Designing a minibinder against a Eubacteriales recombinase

The target is a recombinase from Eubacteriales, possibly a single domain of it.

Target sequence: MSENVHIQDKLADIQRKMNVPKSQYNKFGNYNYRNAEDILSEFKKYSSEYGLCLTINDEVLEIGGRIYVRATATLKSGAESISISGYAREAEKQKGMDEAQITGAASSYARKYALNGMFLLDDVKDPDTNEFADQQGRKNGDGQKNTSGNTKINQSHINSLRSMFQNKGIDESKVLIAYKIEKIEDLTISQYKGIFNNQKEMKERYGV

Starting binder sequence: MDEKIREKAAELFKALKEYIAAGKKKEALKVAREIDGNPEYIEAYFDIQQEKHPGPDYDERTAREIARLRSLAAQ

Backbone model:
Amino acid sequence: MSENVHIQDKLADIQRKMNVPKSQYNKFGNYNYRNAEDILSEFKKYSSEYGLCLTINDEVLEIGGRIYVRATATLKSGAESISISGYAREAEKQKGMDEAQITGAASSYARKYALNGMFLLDDVKDPDTNEFADQQGRKNGDGQKNTSGNTKINQSHINSLRSMFQNKGIDESKVLIAYKIEKIEDLTISQYKGIFNNQKEMKERYGV
Amino acid sequence: MDEKIREKAAELFKALKEYIAAGKKKEALKVAREIDGNPEYIEAYFDIQQEKHPGPDYDERTAREIARLRSLAAQ
């Protein structure tokens, strides 16, 4: 019987401890995200302590006449390993992209999905549940608005703000006072964009 | 495309979710490995989810779901 910590136990412990906020912002789609570098940076805090090595390999698959990229993240601890694959299918054509850009985009997504899966960072619900149907219904009703700057922020925006405030050491209470609102839900899209575009100033003015 | 592949993919992903929920780790991992060995089930699952839950970003939702399920099965 081995009293050594097995790789599954190490991974589960890391999954409980990792904090990778969606600190990146895509202003064209008006959403926050985490990239692979954010995840890898957080993982490095644990890799030496747990004796872990992480690698990622891509392979291109043709399935049903369509191109998929399968990225496989492999976590190793001595002779033990765990591999998690992420799949992204190549768009047939995208406006403004050549074929190399399309394949590169699929690879980038597949790697992110594999890492998000490995460390259980995704908040996606099972689409076959009533919870997802409720969430999807609300998303179809609101989430695809090309919103004006006066529209109030949604829960996804709130989560991103709070993650950014925590990451940068910004005091939410001071922000609420400065914007003369009682709760974060009262921020507008315009104010949200302004906050994200001026994070250094927000820290200087409203730092913890 | 192939109806038998679609039926098998639906069966496998349903079983995977059920084994994960029940904490049956060995069974979940066995199913996950069968799916990994037969990428046609991955394509079928993307098509199934698009039909059941149409909307923007169905590819992203499905890709994230597969990676999450695979991770849960590996624990």
């Amino acid at each position: 019987m081995s009293e050594n910590v097995h790789i599954q136990d190490k991974l589960a412990d890391i999954q409980r401890k990792m904090n990778v906020p969606k600190s990146q912002y895509n202003k064209f789609g008006n959403y926050n995200y985490r990239n692979a570098e954010d995840i890898l940076s957080e993982f490095k805090k644990y890799s030496s302590e747990y004796g872990l090595c992480l690698t990622i390999n891509d392979e291109v698959l043709e399935i049903g006449g369509r191109i998929y990229v399968r990225a496989t993240a492999t976590l190793k601890s001595g002779a033990e390993s765990i591999s998690i694959s992420g799949y992204a299918r190549e768009a047939e054509k995208q406006k403004g992209m050549d074929e190399a850009q399309i394949t590169g985009a699929a690879s980038s997504y597949a790697r992110k999905y594999a890492l998000n899966g490995m460390f259980l960072l995704d908040d996606v619900k099972d689409p076959d549940t009533n919870e997802f149907a409720d969430q999807q219904g609300r998303k179809n009703g609101d989430g695809q608005k090309n919103t004006s700057g006066n529209t109030k922020i949604n829960q996804s925006h709130i989560n991103s703000l709070r993650s950014m405030f925590q990451n940068k050491g910004i005091d939410e209470s001071k922000v609420l006072i400065a914007y003369k609102i009682e709760k974060i839900e009262d921020l507008t899209i315009s104010q949200y964009k302004g906050i994200f575009n001026n994070q250094k100033e927000m820290k200087e003015r409203y730092g913890v | 495309m192939d109806e038998k592949i679609r039926e098998k993919a639906a069966e496998l992903f349903k079983a995977l979710k059920e084994y994960i929920a029940a904490g049956k780790k060995k069974e979940a991992l066995k199913v996950a490995r069968e799916i990994d060995g037969n990428p046609e089930y991955i394509e079928a699952y993307f098509d199934i989810q698009q039909e059941k839950h149409p909307g923007p970003d169905y590819d992203e939702r499905t890709a994230r779901e597969i990676a999450r399920l695979r991770s849960l099965a590996a624990q």

Every structure described here, and every gain, loss or lack of change in binding, is a computed estimate rather than a measurement.

Design 1. Lysines in place of Arg64 and Arg70, both in the binder's fourth helix, leave predicted binding about the same. Like the arginine, Lys64 rests against the target's Tyr113, Asp122 and Val124 and forms a salt bridge with Asp122, although it avoids the close approach to the similarly charged Lys112. Lys70 only grazes the target's Ile84, on which Arg70 packs. Both swaps preserve a long, positive side chain, which may explain the small effect. The starting binder remains the working design.

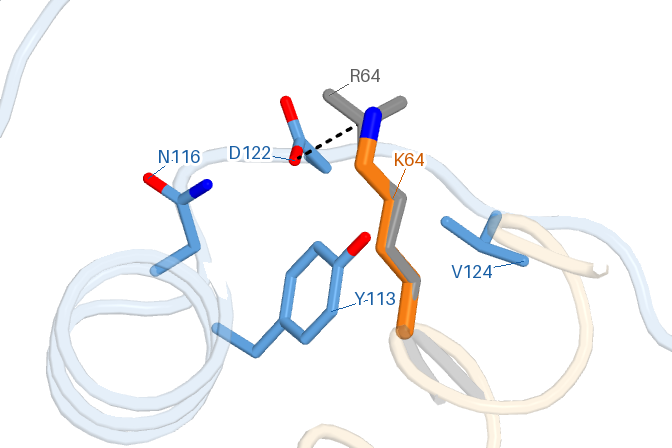
Lysine in place of Arg64 near the target's Tyr113, Asn116, Asp122 and Val124, with the old side chain gray, the new one orange and target residues blue. These views use one predicted model apiece and draw its polar contacts as dashes; the discussion ignores those that don't recur across predictions.

Design 2. Asparagine in place of Arg64 is predicted to strengthen binding. The shorter side chain gives up the salt bridge to the target's Asp122, but keeps the packing on Tyr113, gains a hydrogen bond to Asn116 and brings no positive charge near Lys112. The binder shifts, and its Tyr58 and Asp59 lose a hydrogen bond and a packing contact, respectively, with the target's Arg89. A compact, neutral amide seems to suit this site well enough to outweigh those losses. This becomes the working design.

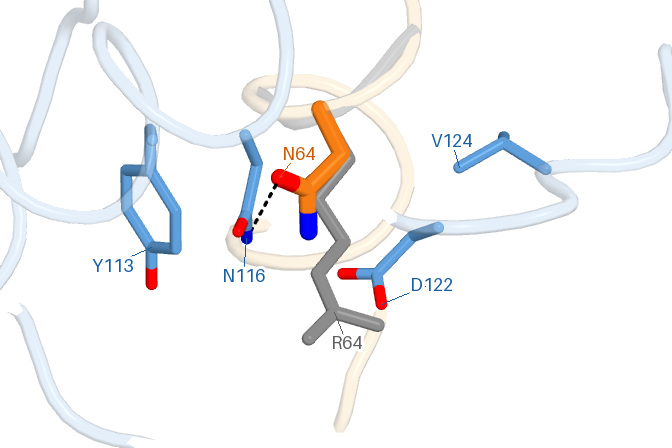
Asparagine in place of Arg64, with the target's Tyr113, Asn116, Asp122 and Val124.

Design 3. With leucine in place of Ala67, the modelled interaction gets much weaker, and the binder has no reliable placement on the target. This fourth-helix alanine lightly touches the target's Ile84, Ser85, Tyr113 and Gly117. Such light contact can look like room to fill, but the space is probably too tight for a branched leucine. Alanine stays.

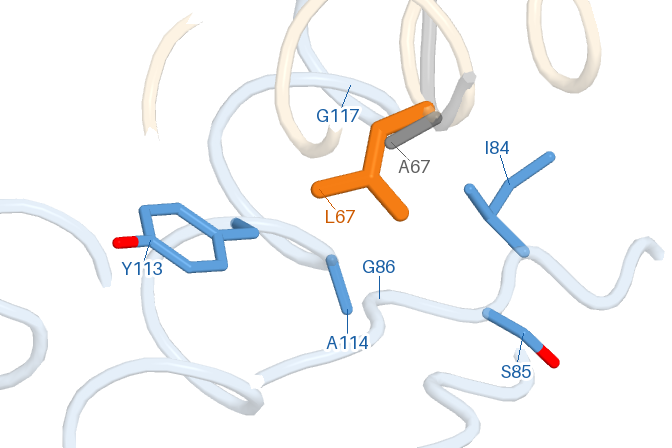
Leucine in place of Ala67, with the target's Ile84, Ser85, Gly86, Tyr113, Ala114 and Gly117.

Design 4. Asparagine in place of Asp36, in the second helix, is predicted to be very harmful, leaving no dependable model of the complex. The aspartate's only contact is a hydrogen bond from its backbone to the target's Arg70. Asparagine could make the same bond, so the contacts do not explain the result. The swap is dropped.

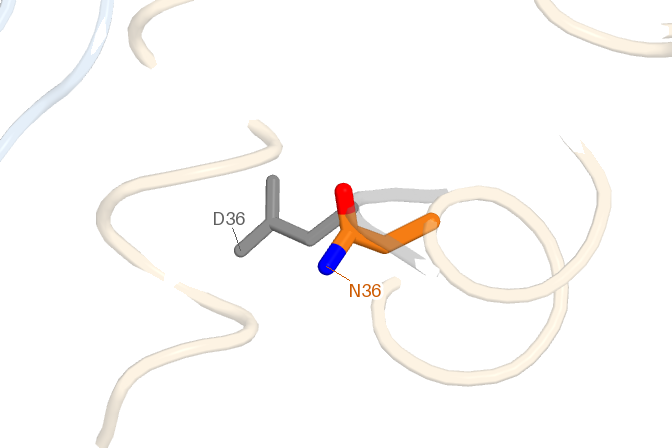
Asparagine in place of Asp36, with no target residue close enough to be drawn.

Design 5. Valine in place of Glu18 and asparagine in place of Phe46 are together predicted to weaken binding greatly. The binder's position becomes uncertain. Glu18, in the first helix, has no lasting contact with the target, whereas Phe46, in the third, lies against the target's Tyr68 and Arg89. A small polar amide would replace that broad nonpolar surface poorly, though valine also favors helices less than glutamate does. The effects cannot be separated, and neither swap is kept.

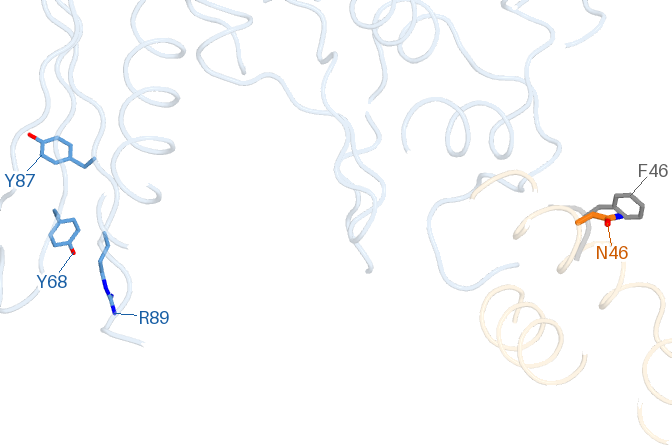
Asparagine in place of Phe46, with the target's Tyr68, Tyr87 and Arg89.

Design 6. Lysine in place of Ser71 makes the modelled interaction far weaker, with no convincing bound arrangement. This fourth-helix serine nestles against the target's Ile84 and Gly117 and hydrogen-bonds to the backbone of Gly117 and Met118. Reaching the backbone takes a close approach, which a long, charged side chain would probably prevent. Serine is retained.

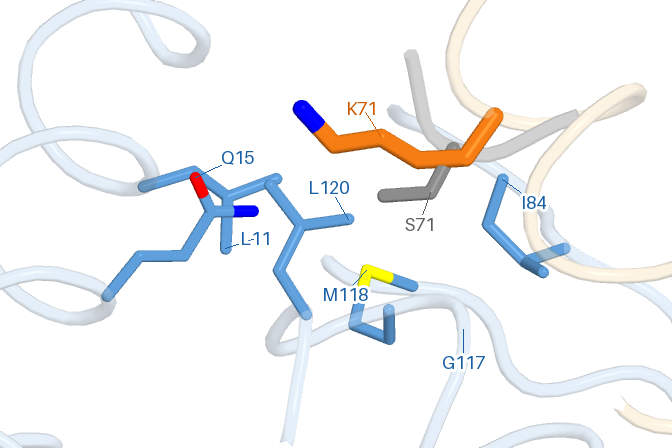
Lysine in place of Ser71, with the target's Leu11, Gln15, Ile84, Gly117, Met118 and Leu120.

Design 7. Histidine in place of Lys52 and tyrosine in place of Pro54 are predicted to be very harmful as a pair, and the complex cannot be modelled with confidence. In the working design, Lys52 at the end of the third helix only brushes the target's Asp128, and Pro54 in the following loop has no steady partner. These contacts explain little, although losing proline's rigidity might unsettle the loop. Both swaps are set aside.

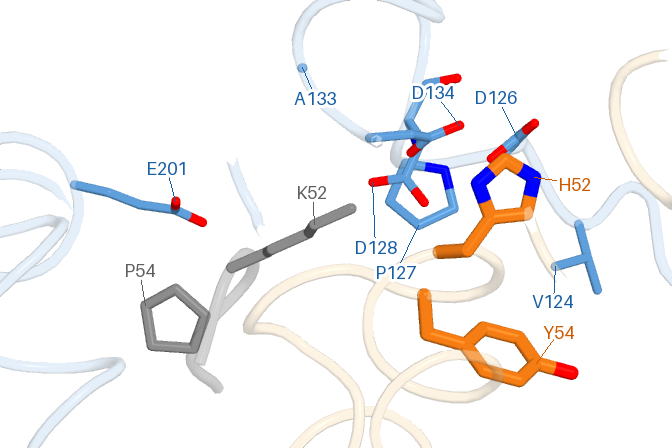
Histidine in place of Lys52 and tyrosine in place of Pro54, with the target's Val124, Asp126, Pro127, Asp128, Ala133, Asp134 and Glu201.

Design 8. Phenylalanine in place of Lys17, in the first helix, is predicted to be harmless but no real help. Salt bridges to the target's Asp126 and Asp128 give way to packing on its Phe132, and the binder shifts. The binder's His53 loses its packing on Pro127 and its hydrogen bond to Asp128, while its Glu51, Pro54 and Asp57 reach the target's Asn197, Glu201 and Arg205, respectively. Gains and losses apparently cancel, and the working design keeps lysine.

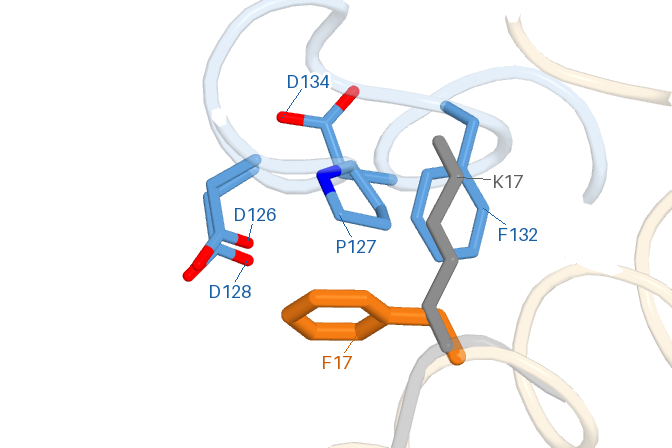
Phenylalanine in place of Lys17, with the target's Asp126, Pro127, Asp128, Phe132 and Asp134.

Design 9. Histidine in place of Asn64 is predicted to weaken binding sharply, and no trustworthy placement emerges. Asparagine packs on the target's Tyr113 and hydrogen-bonds to Asn116. Size alone cannot account for the result, since the longer arginine and lysine are both accommodated here. They can bend, however, whereas a rigid ring close to the backbone may fit poorly. Asn64 stays.

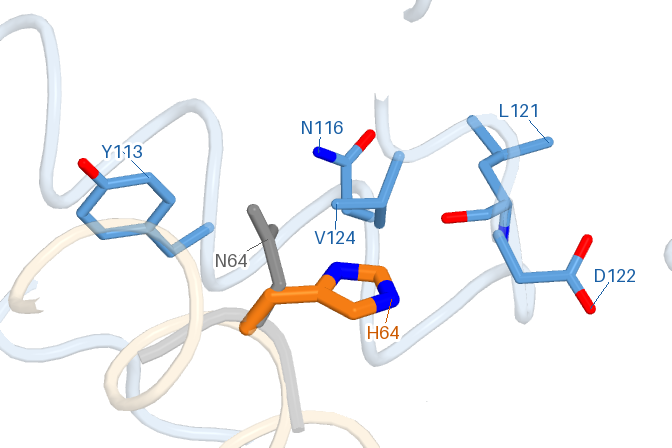
Histidine in place of Asn64, with the target's Tyr113, Asn116, Leu121, Asp122 and Val124.

Design 10. With leucine in place of Glu18, the modelled interaction is essentially unchanged. Neither side chain holds a steady contact with the target. Elsewhere, the binder's Asp57 and Glu60 gain salt bridges to the target's Arg205 and Lys112, and its Tyr58 hydrogen-bonds to Arg89, without a net benefit. The swap is not kept, but it suggests that position 18 does not need its charge.

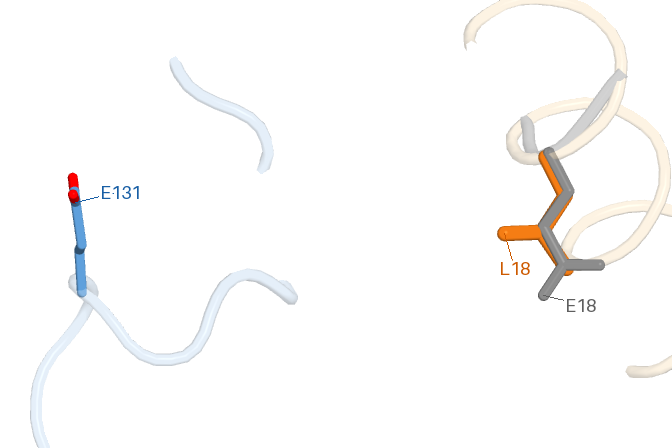
Leucine in place of Glu18, with the target's Glu131.

Design 11. Phenylalanine in place of Arg68, in the fourth helix, is predicted to be severely harmful, leaving the bound arrangement unresolved. Arginine packs on the target's Leu120 and donates a hydrogen bond to the backbone of Asp122. A phenyl ring offers nonpolar surface but has neither the hydrogen-bond donor nor the flexible reach, which may be why it fares poorly. Arginine remains.

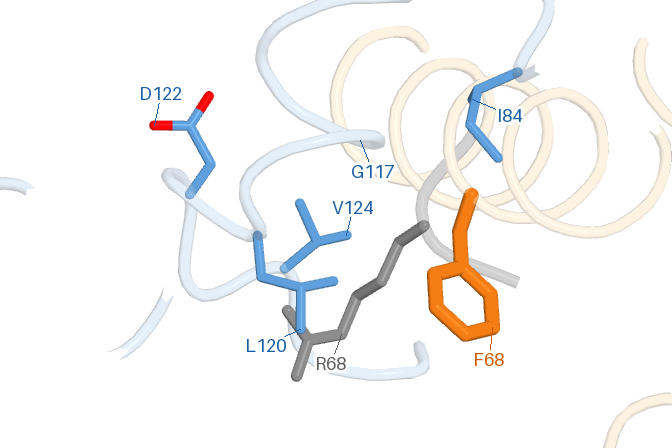
Phenylalanine in place of Arg68, with the target's Ile84, Gly117, Leu120, Asp122 and Val124.

Design 12. Tyrosine in place of Phe46 and leucine in place of His53 are predicted to weaken binding. Tyr46 keeps the packing on the target's Tyr68 and Arg89 and adds a hydrogen bond to the backbone of Tyr87. Leu53, in the loop, loses histidine's hydrogen bonds to the target's Pro127 and Asp128 and rests on Asn198 as the binder shifts. The binder's Gln50 gains a hydrogen bond to Arg89, but its Lys17 loses the salt bridge to Asp128 and its Ile66 leaves Tyr87. The lost polar contacts are a plausible cause, though neither swap is tested alone. Both are discarded.

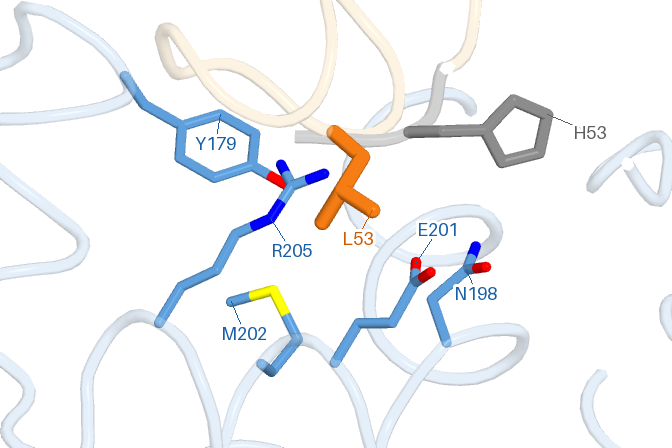
Leucine in place of His53, with the target's Tyr179, Asn198, Glu201, Met202 and Arg205.

Design 13. With arginine in place of Gln50 and aspartate in place of Asn64, the modelled interaction gets much weaker and the binder finds no reliable position. Gln50, in the third helix, has no steady target contact in the working design. Aspartate resembles asparagine in shape, but cannot donate a hydrogen bond to the target's Asn116 and would bring negative charge near Asp122. That could be the cause, although Arg50 may contribute. The working design is unchanged.

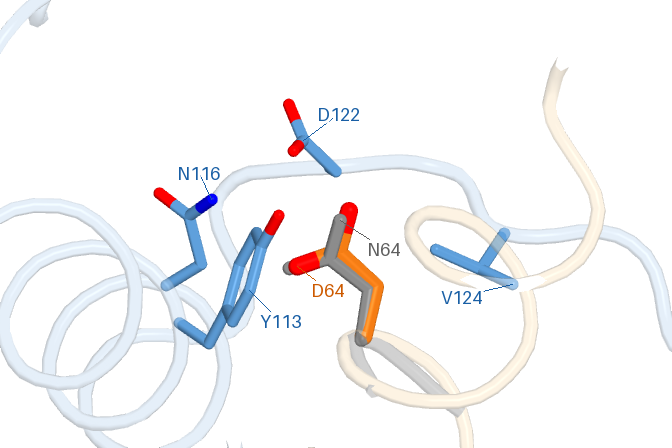
Aspartate in place of Asn64, with the target's Tyr113, Asn116, Asp122 and Val124.

Design 14. Valine in place of Ala10 is predicted to have little effect on binding. This first-helix position makes no lasting contact with the target before or after the swap, so the extra bulk presumably has nothing to offer the interface. Alanine is kept.

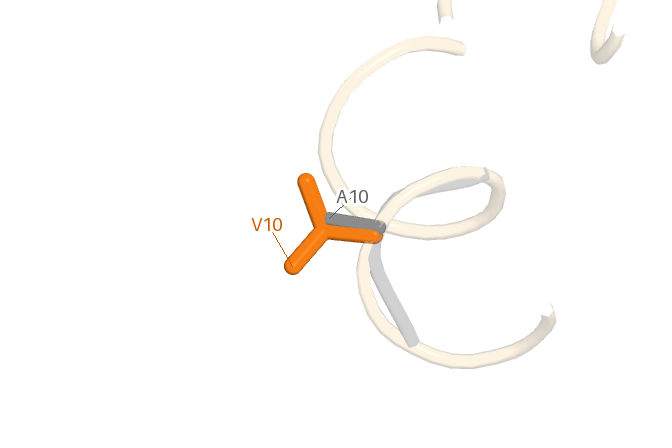
Valine in place of Ala10, with no target residue close enough to be drawn.

Design 15. Histidine in place of Glu43 and methionine in place of Phe46, both in the third helix, are predicted to strengthen binding greatly. Glu43 packs on the target's Ile63 and Tyr68 and hydrogen-bonds to the backbone of Gly64. His43 extends that packing to Gly64 and Arg66 and hydrogen-bonds to Tyr68 instead. Met46 leaves Tyr68 but stays against Arg89. The binder's Tyr58 gains contact with Pro127, while its Pro39 leaves Leu61 and Ile63 and its Ile66 leaves Tyr87. Flexible methionine may give the histidine ring room beside Tyr68, but the credit belongs to the pair. Both swaps are carried forward.

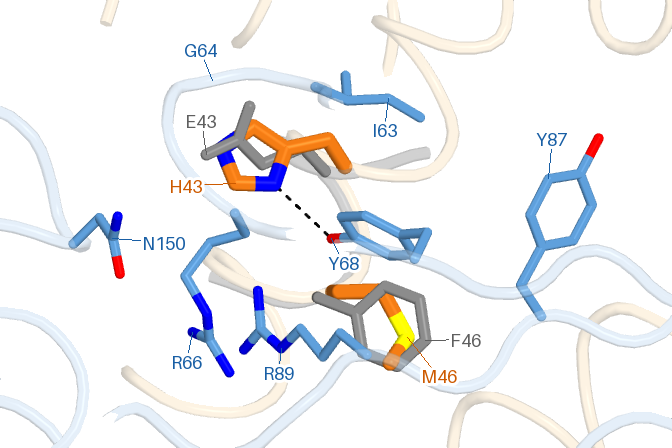
Histidine in place of Glu43 and methionine in place of Phe46, with the target's Ile63, Gly64, Arg66, Tyr68, Tyr87, Arg89 and Asn150.

Design 15 is the best overall. It differs from the start at His43, Met46 and Asn64, and is predicted to bind far more strongly, with a confidently modelled interface.

Final binder sequence: MDEKIREKAAELFKALKEYIAAGKKKEALKVAREIDGNPEYIHAYMDIQQEKHPGPDYDERTANEIARLRSLAAQ

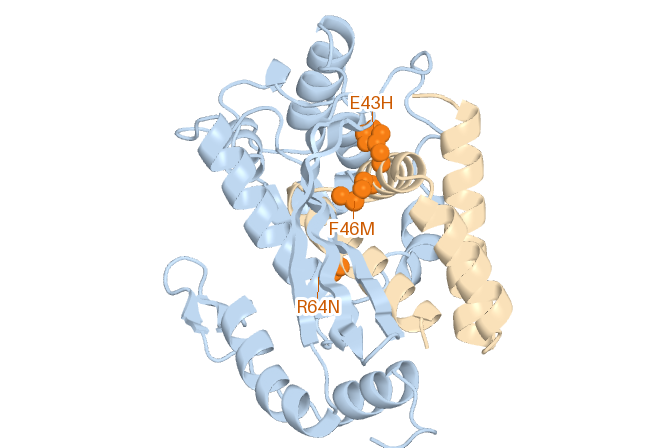
The final complex, with the target pale blue, the binder pale orange and the side chains that differ from the start as orange spheres.

The predictions favor a binder anchored by its third and fourth helices. In the third, they favor histidine at 43 against the target's Ile63 and Tyr68, paired with flexible, nonpolar methionine at 46 against Arg89. The binder's Asp47 and Asp59 also form salt bridges with that arginine. In the fourth helix, they favor a neutral amide at 64 beside the target's Tyr113 and Asn116, a small residue at 67, arginine at 68 over Leu120, and a small hydroxyl at 71 that reaches the backbone of Gly117 and Met118. Between these helices, the binder's His53 meets the target's Pro127 and Asp128, and its Pro54 rests on Asn198, Glu201 and Met202.

The predictions argue against bulk at binder positions 67 and 71, histidine at 64, phenylalanine at 68 and asparagine at 36. Asparagine at 46, aspartate at 64 and the swaps at 52 to 54 also call for caution, though each appears only alongside another swap. The single swaps at 10, 17 and 18 are tolerated but bring no predicted gain.